# Designing a minibinder for PTS sugar transporter subunit IIB

A phenylalanine on a helix offers its aromatic ring at this site on PTS sugar transporter subunit IIB, from an unclassified Spiroplasma. The binder is an 83-residue design with three helices.

Target sequence: MERKILLACSAGMSTSMVVNKMEKLAQQRNEKCEILALPASDAMDRLNEGWEIILLGPQVRFLETQFKQAAQKQGLDLPIAIIPFQDYAVADADKIFKLVEKTLVNFKK

Starting binder: SDQERLDAYAQRLLDEYEPLGKQARSRFEAELLDYERVLIWRKFLAKREASPGEADEDLFQEAKREAREEVEELRRERERAAQ

Modelled complex:
């Protein structure tokens, strides 16, 4: 698995489309990608499962500090990024993957 | 620029919907708010492409009305099914 991503969100219709677009684009690029989308409360309980990055949907962006604090409390070095609303709304998988790569590089791991 | 106008409208949606999301009392309510916001944005972009001579504010308000009506019907259908 080349990327393992937890997406914290509402886990509804719009989120499913984002995940589907990301999975299809990864497949077209011959890249392995595991993406799990969960409601933010469920995602908060599952941080210690080997995720490379946590993505926050725009509707839960206000939880960024809580996610960072929870990861720190568990001793996890876990990159966290907020998906920009415009990219999320049109399910722009290319821009979302670019956000992932930029976040991982800036996290310096 | 055109992107700066789009960014401003997107920010208005974020500002409007963030408090509503924080106050959501169920996962279904949160799902509908998320879908509504996304649907507004998609309708707005489609209307701008279809009606390039119309004012963005008019298209934005029309997109909001249409999306809210669609989401309210989904809510009513869920409530009827639960009876």

All structures and changes in binding here come from computation, not experiment. Each candidate makes replacements in the parent, the best binder so far, and is compared with it.

## Candidate 1

What follows from D7Q, R27F and W41L?

Result: Predicted affinity falls sharply, and no reliable pose emerges. In the parent, Asp7 hydrogen-bonds to target Gln86, Arg27 forms a salt bridge with target Asp42, and Trp41 covers target Phe85, Gln86 and Ala89. Disturbing any of these could be responsible.

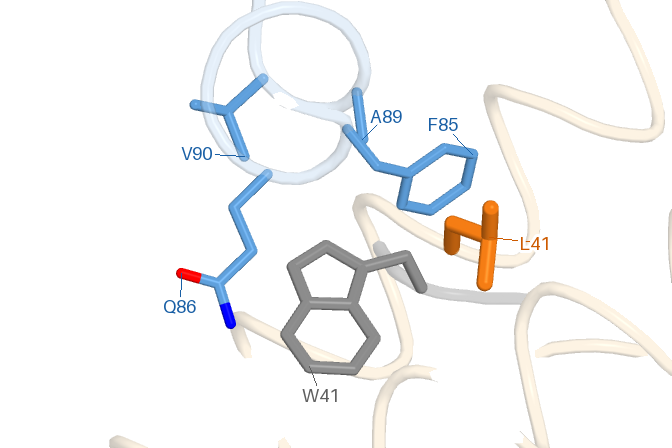
W41L beside target Phe85, Gln86, Ala89 and Val90, with the old side chain gray, the new one orange and target residues blue. In every panel, a dashed line is a polar contact in that particular model; the text counts only contacts that most of the models share.

## Candidate 2

How do D7T and L13M, both in helix 1, affect binding?

Result: The pair is expected to hurt badly, and the binder cannot be placed confidently. Threonine may not reproduce Asp7's hydrogen bond to target Gln86, or flexible methionine may fit target Phe85 less well than Leu13.

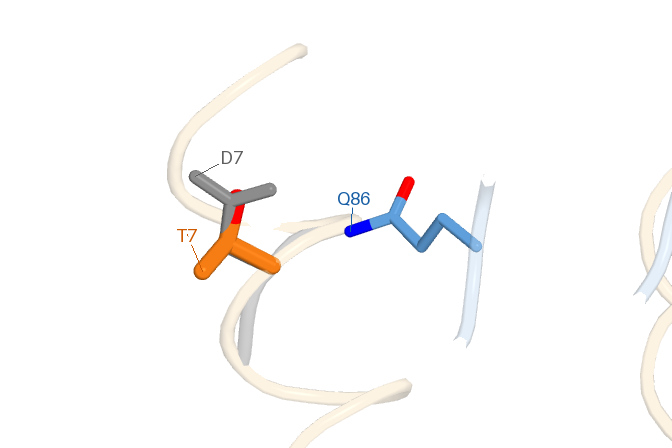
D7T near target Gln86, with the candidate overlaid on the parent's pose.

## Candidate 3

What happens with L14M and E31D?

Result: Predicted affinity rises, making this the new parent. Binder Met14 keeps leucine's contact with target Phe85 but loses Arg61. Glu31 lay against target Gly12; Asp31 also meets Met13 and hydrogen-bonds to its backbone. The shorter side chain plausibly suits that backbone better, though either replacement may contribute.

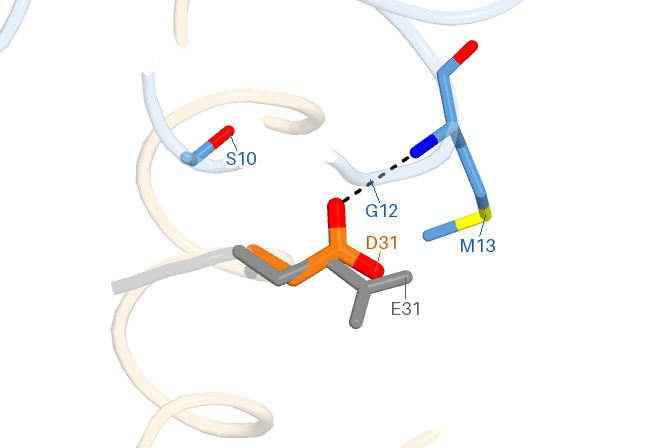
E31D beside target Ser10, Gly12 and Met13.

## Candidate 4

What do L32V and L45I do in helix 2?

Result: Predicted affinity decreases. Binder residue 32 grazes target Met13 before and after, while residue 45 loses its faint contact with target Val90. These small shifts explain little; the beta-branched replacements may suit a helix less well.

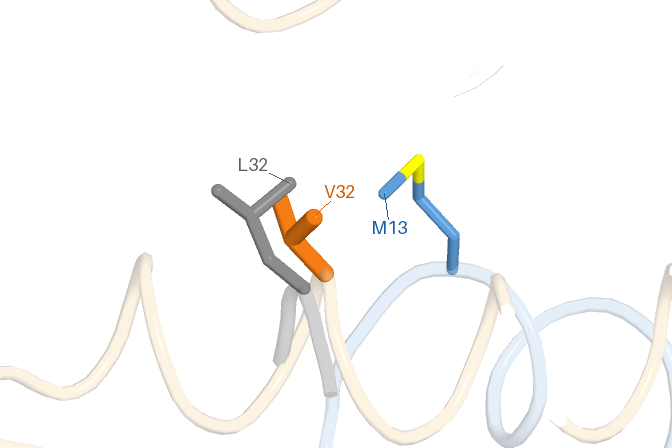
L32V near target Met13.

## Candidate 5

How does the binder fare with M14F and R42G?

Result: Predicted affinity drops steeply, with no dependable pose. Glycine removes the Arg42 side chain, which rested on target Met17 and hydrogen-bonded to the backbone of Ala89. A rigid ring at binder position 14 might also crowd target Phe85.

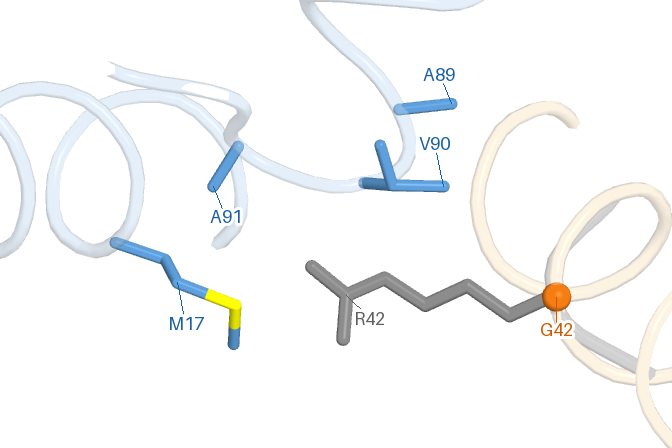
R42G, overlaid on the parent's pose, near target Met17, Ala89, Val90 and Ala91.

## Candidate 6

What is the effect of Q11E and R37P?

Result: The pair is expected to help and is carried forward. Gln11 skimmed target Arg61; Glu11 has no steady contact here. Pro37 retains arginine's packing on target Phe85 but leaves Gln59. Binder Leu33 gains a backbone hydrogen bond to target Gln59, Asp34 gains packing on target Ser10, and Arg27 leaves target Pro39. Proline usually strains helices, but here it may free Leu33's carbonyl to meet the target.

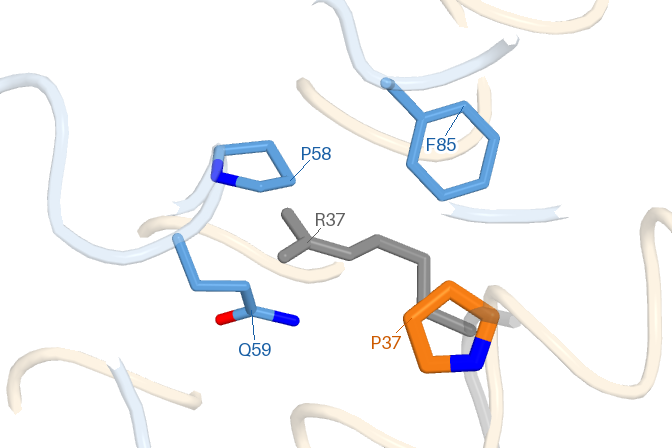
R37P beside target Pro58, Gln59 and Phe85.

## Candidate 7

What comes of E18A and L45A?

Result: Predicted affinity falls. Binder Ala18 gives up glutamate's salt bridge with target Arg61 and only brushes Gln59. Ala45 loses leucine's light contact with target Val90. The missing charge pair is a plausible cause, but is not tested alone.

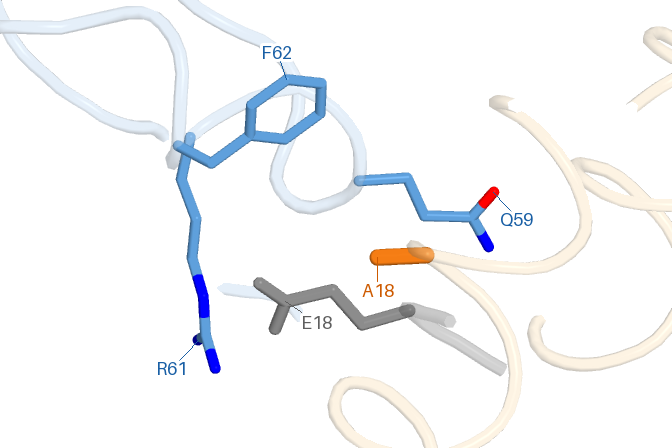
E18A near target Gln59, Arg61 and Phe62.

## Candidate 8

How do M14F and W41F change the interface?

Result: A large decrease in affinity is predicted, and the pose is uncertain. Binder Met14 sat against target Pro58 and Phe85, and Trp41 spanned target Phe85, Gln86 and Ala89. Phenylalanine may be too rigid for the first position or too small for the second.

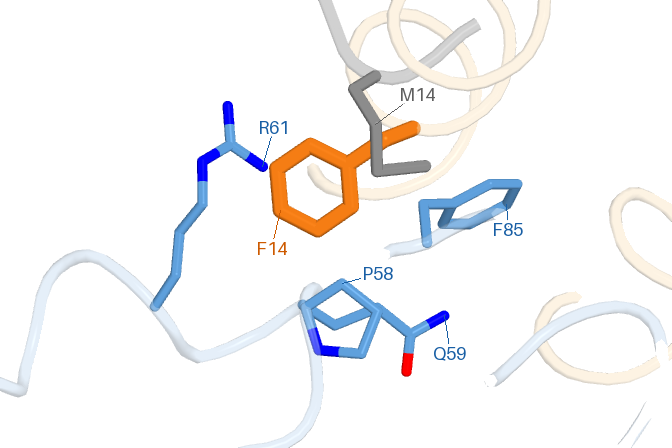
M14F among target Pro58, Gln59, Arg61 and Phe85.

## Candidate 9

What do G21M, F28E and D58E bring?

Result: Predicted affinity increases, and this becomes the parent. Binder Met21 packs against target Gln59, which glycine hardly reached. Binder residues 28 and 58 make no lasting target contact before or after. The added packing is a likely contributor, although effects on the binder's fold could also matter.

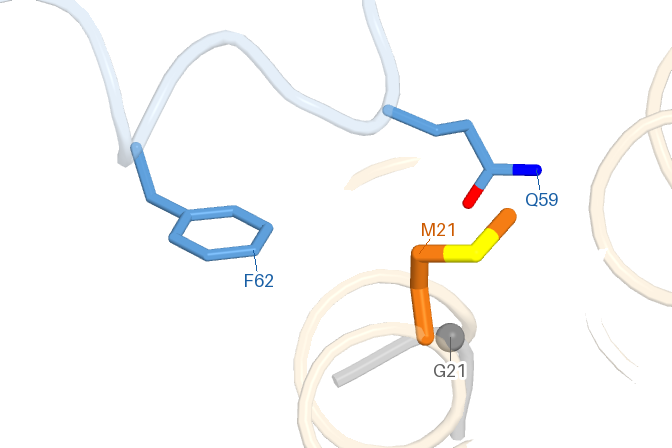
G21M beside target Gln59 and Phe62.

## Candidate 10

What happens with V38L in helix 2 and L74A in helix 3?

Result: Predicted affinity falls a long way. Binder Leu38 adds target Phe85 to valine's contacts with Tyr88 and Ala89, while Ala74 loses target Met13. Binder Met21 gains target Phe62, but Met14 leaves target Gln59, and Asp31 loses target Gly12 and its hydrogen bond to Met13. The larger leucine may push the binder out of position.

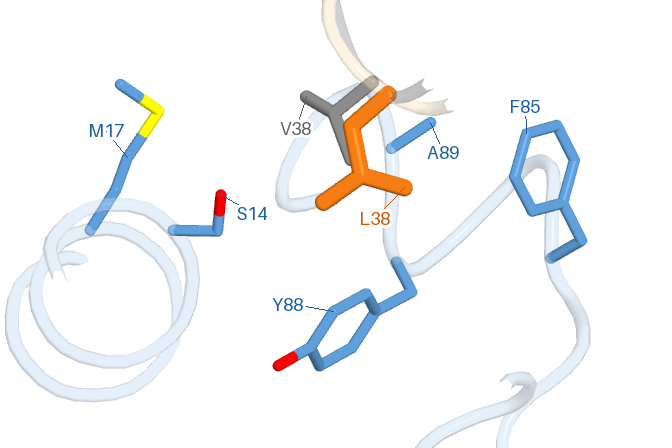
V38L among target Ser14, Met17, Phe85, Tyr88 and Ala89.

## Candidate 11

How does D34Q combine with V38L?

Result: Together they are expected to hurt greatly. Binder Asp34 hydrogen-bonded to target Ser10 and Tyr88; Gln34 bonds to Tyr88, Ser14 and the Ser10 backbone, and touches Gln59. Leu38 again reaches target Phe85, and Asp31 loses the same contacts as before. Added bulk may cost more than the new contacts repay.

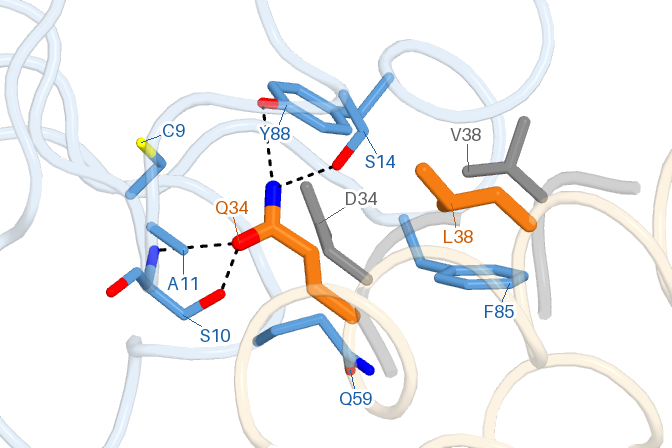
D34Q and V38L near target Ser10, Ser14, Gln59, Phe85 and Tyr88.

## Candidate 12

What follows from L6K, D31N and V38A?

Result: Predicted affinity holds steady, so the parent stays. Binder residue 6 still only grazes target Gln86, and Ala38 keeps target Ala89 but loses Tyr88. Asn31 preserves aspartate's packing and its hydrogen bond to the target Met13 backbone, suggesting that shape matters more than charge here.

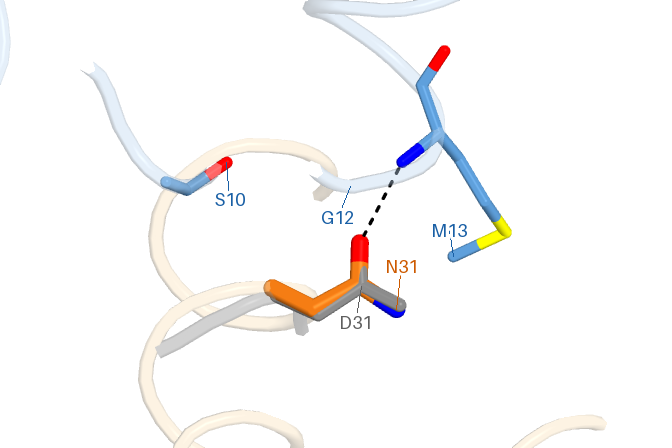
D31N beside target Ser10, Gly12 and Met13.

## Candidate 13

How does the design respond to K22R and P37A?

Result: Little change in affinity is predicted. Binder residues 22 and 37 still meet target Phe62 and Phe85, respectively. Binder Asp34 takes over from Leu33 in hydrogen-bonding to target Gln59, Val38 gains target Ser14, and Ala10 leaves target Phe85. Proline itself therefore seems dispensable.

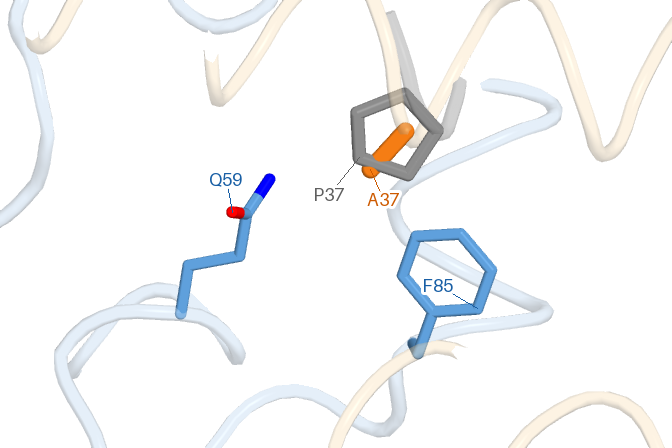
P37A near target Gln59 and Phe85.

## Candidate 14

What is the effect of M21F, K22R and R27E?

Result: Predicted affinity is about unchanged. Binder Phe21 extends methionine's packing from target Gln59 to Ser10 and Val60, and Arg22 stays on target Phe62. Arg27 had rested on target Pro39, whereas Glu27 sits near the like charge of target Asp42. Extra packing and repulsion may cancel.

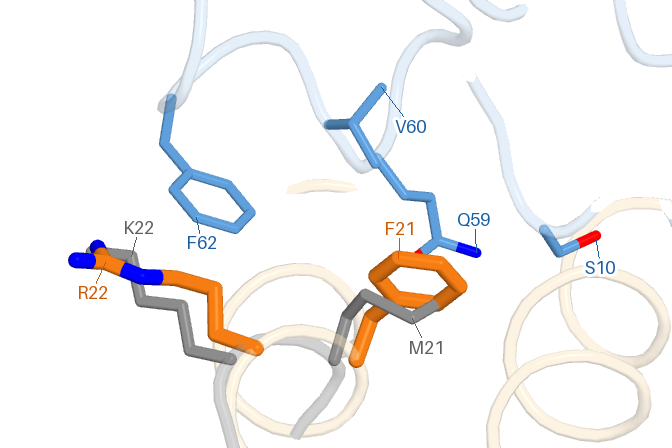
M21F and K22R beside target Ser10, Gln59, Val60 and Phe62.

## Candidate 15

What do L33Q and R42A do?

Result: Predicted affinity plunges, leaving no trustworthy pose. Binder Leu33 bonded to target Gln59 through its backbone, which glutamine could in principle also do. Alanine cannot replace Arg42's hydrogen bond to the target Ala89 backbone or its reach to Val90, making that the likelier cause.

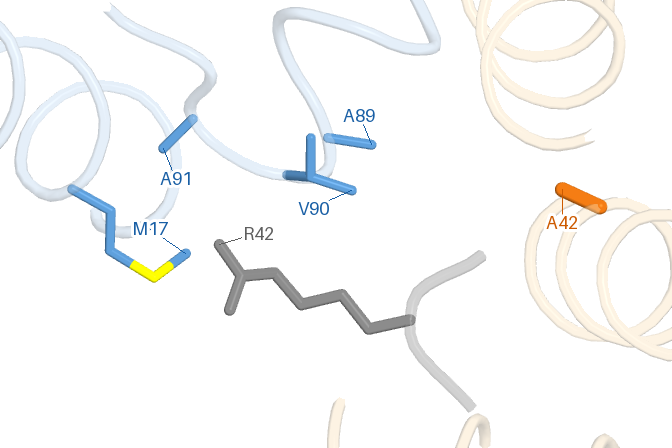
R42A, overlaid on the parent's pose, near target Met17, Ala89, Val90 and Ala91.

## Candidate 16

How does the binder fare with E18M, D34R and L45I?

Result: Predicted affinity decreases greatly. Binder Met18 packs against target Gln59 and Phe62 but forfeits the Arg61 salt bridge. Arg34 keeps target Ser10 and bonds through its backbone to Gln59, yet loses Tyr88. Ile45 leaves target Val90, and Asp31 detaches from target Gly12 and Met13. As with glutamine, a longer side chain at 34 may displace its neighbors.

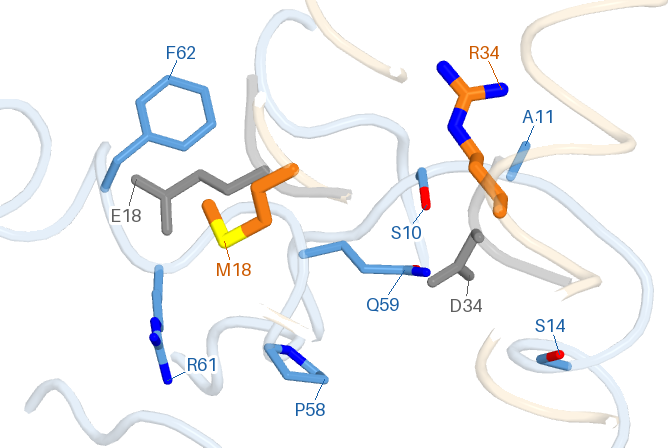
D34R and E18M near target Ser10, Gln59, Arg61 and Phe62.

## Candidate 17

What comes of K22R, P37A and V38A together?

Result: The trio is expected to make little difference. Binder Arg22 and Ala37 retain target Phe62 and Phe85, respectively, while Ala38 keeps target Ala89 and loses Tyr88. Comparison with candidate 13 suggests that shrinking Val38 costs little.

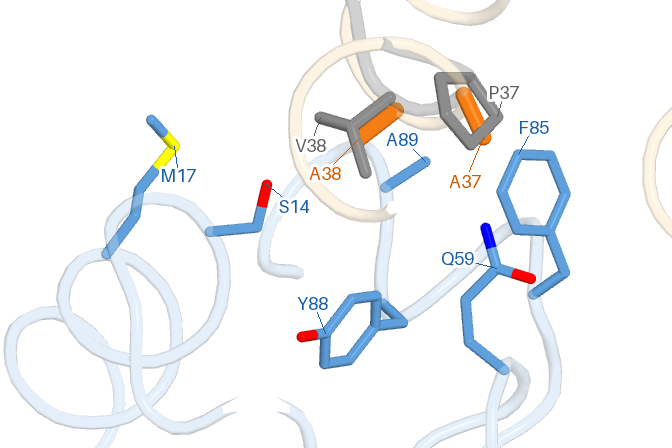
V38A and P37A near target Ser14, Gln59, Phe85, Tyr88 and Ala89.

## The final design

Candidate 9 is the best overall, carrying Q11E, L14M, G21M, F28E, E31D, R37P and D58E. Its interface is confidently modelled, and its predicted affinity is far above that of the start.

Final binder: SDQERLDAYAERLMDEYEPLMKQARSREEADLLDYEPVLIWRKFLAKREASPGEADEELFQEAKREAREEVEELRRERERAAQ

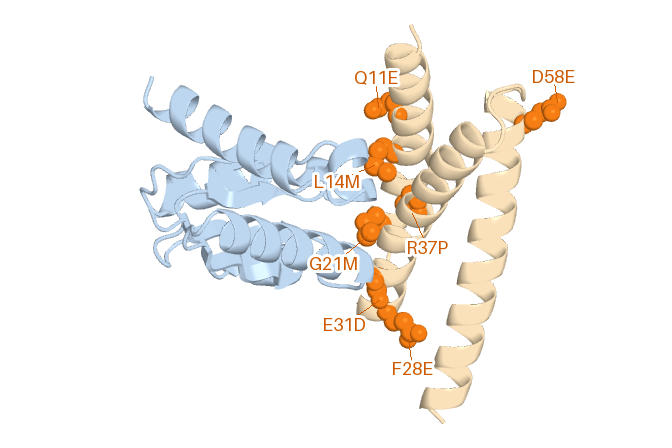
The final complex, with the target pale blue, the binder pale orange and side chains that differ from the start as orange spheres.

## What this target wants

The predictions favor nonpolar packing around target Phe85, supplied by binder Ala10, Leu13, Met14, Pro37 and Trp41. Alanine also serves at binder positions 37 and 38, and methionine or phenylalanine at 21 covers target Gln59.

They also favor short polar side chains on helix 2: aspartate or asparagine at 31 for the target Met13 backbone, and aspartate at 34 for target Ser10 and Tyr88. In the final model, binder Asp7 hydrogen-bonds to target Gln86, Arg42 reaches the target Ala89 backbone, and Glu11, Asp15 and Glu18 pair with target Arg61.

The predictions argue against longer side chains at binder position 34, leucine at 38, phenylalanine at 14, and giving up Asp7, Glu18, Trp41, Arg42 or Leu45. Each of these changes comes alongside others, so its individual cost remains an inference.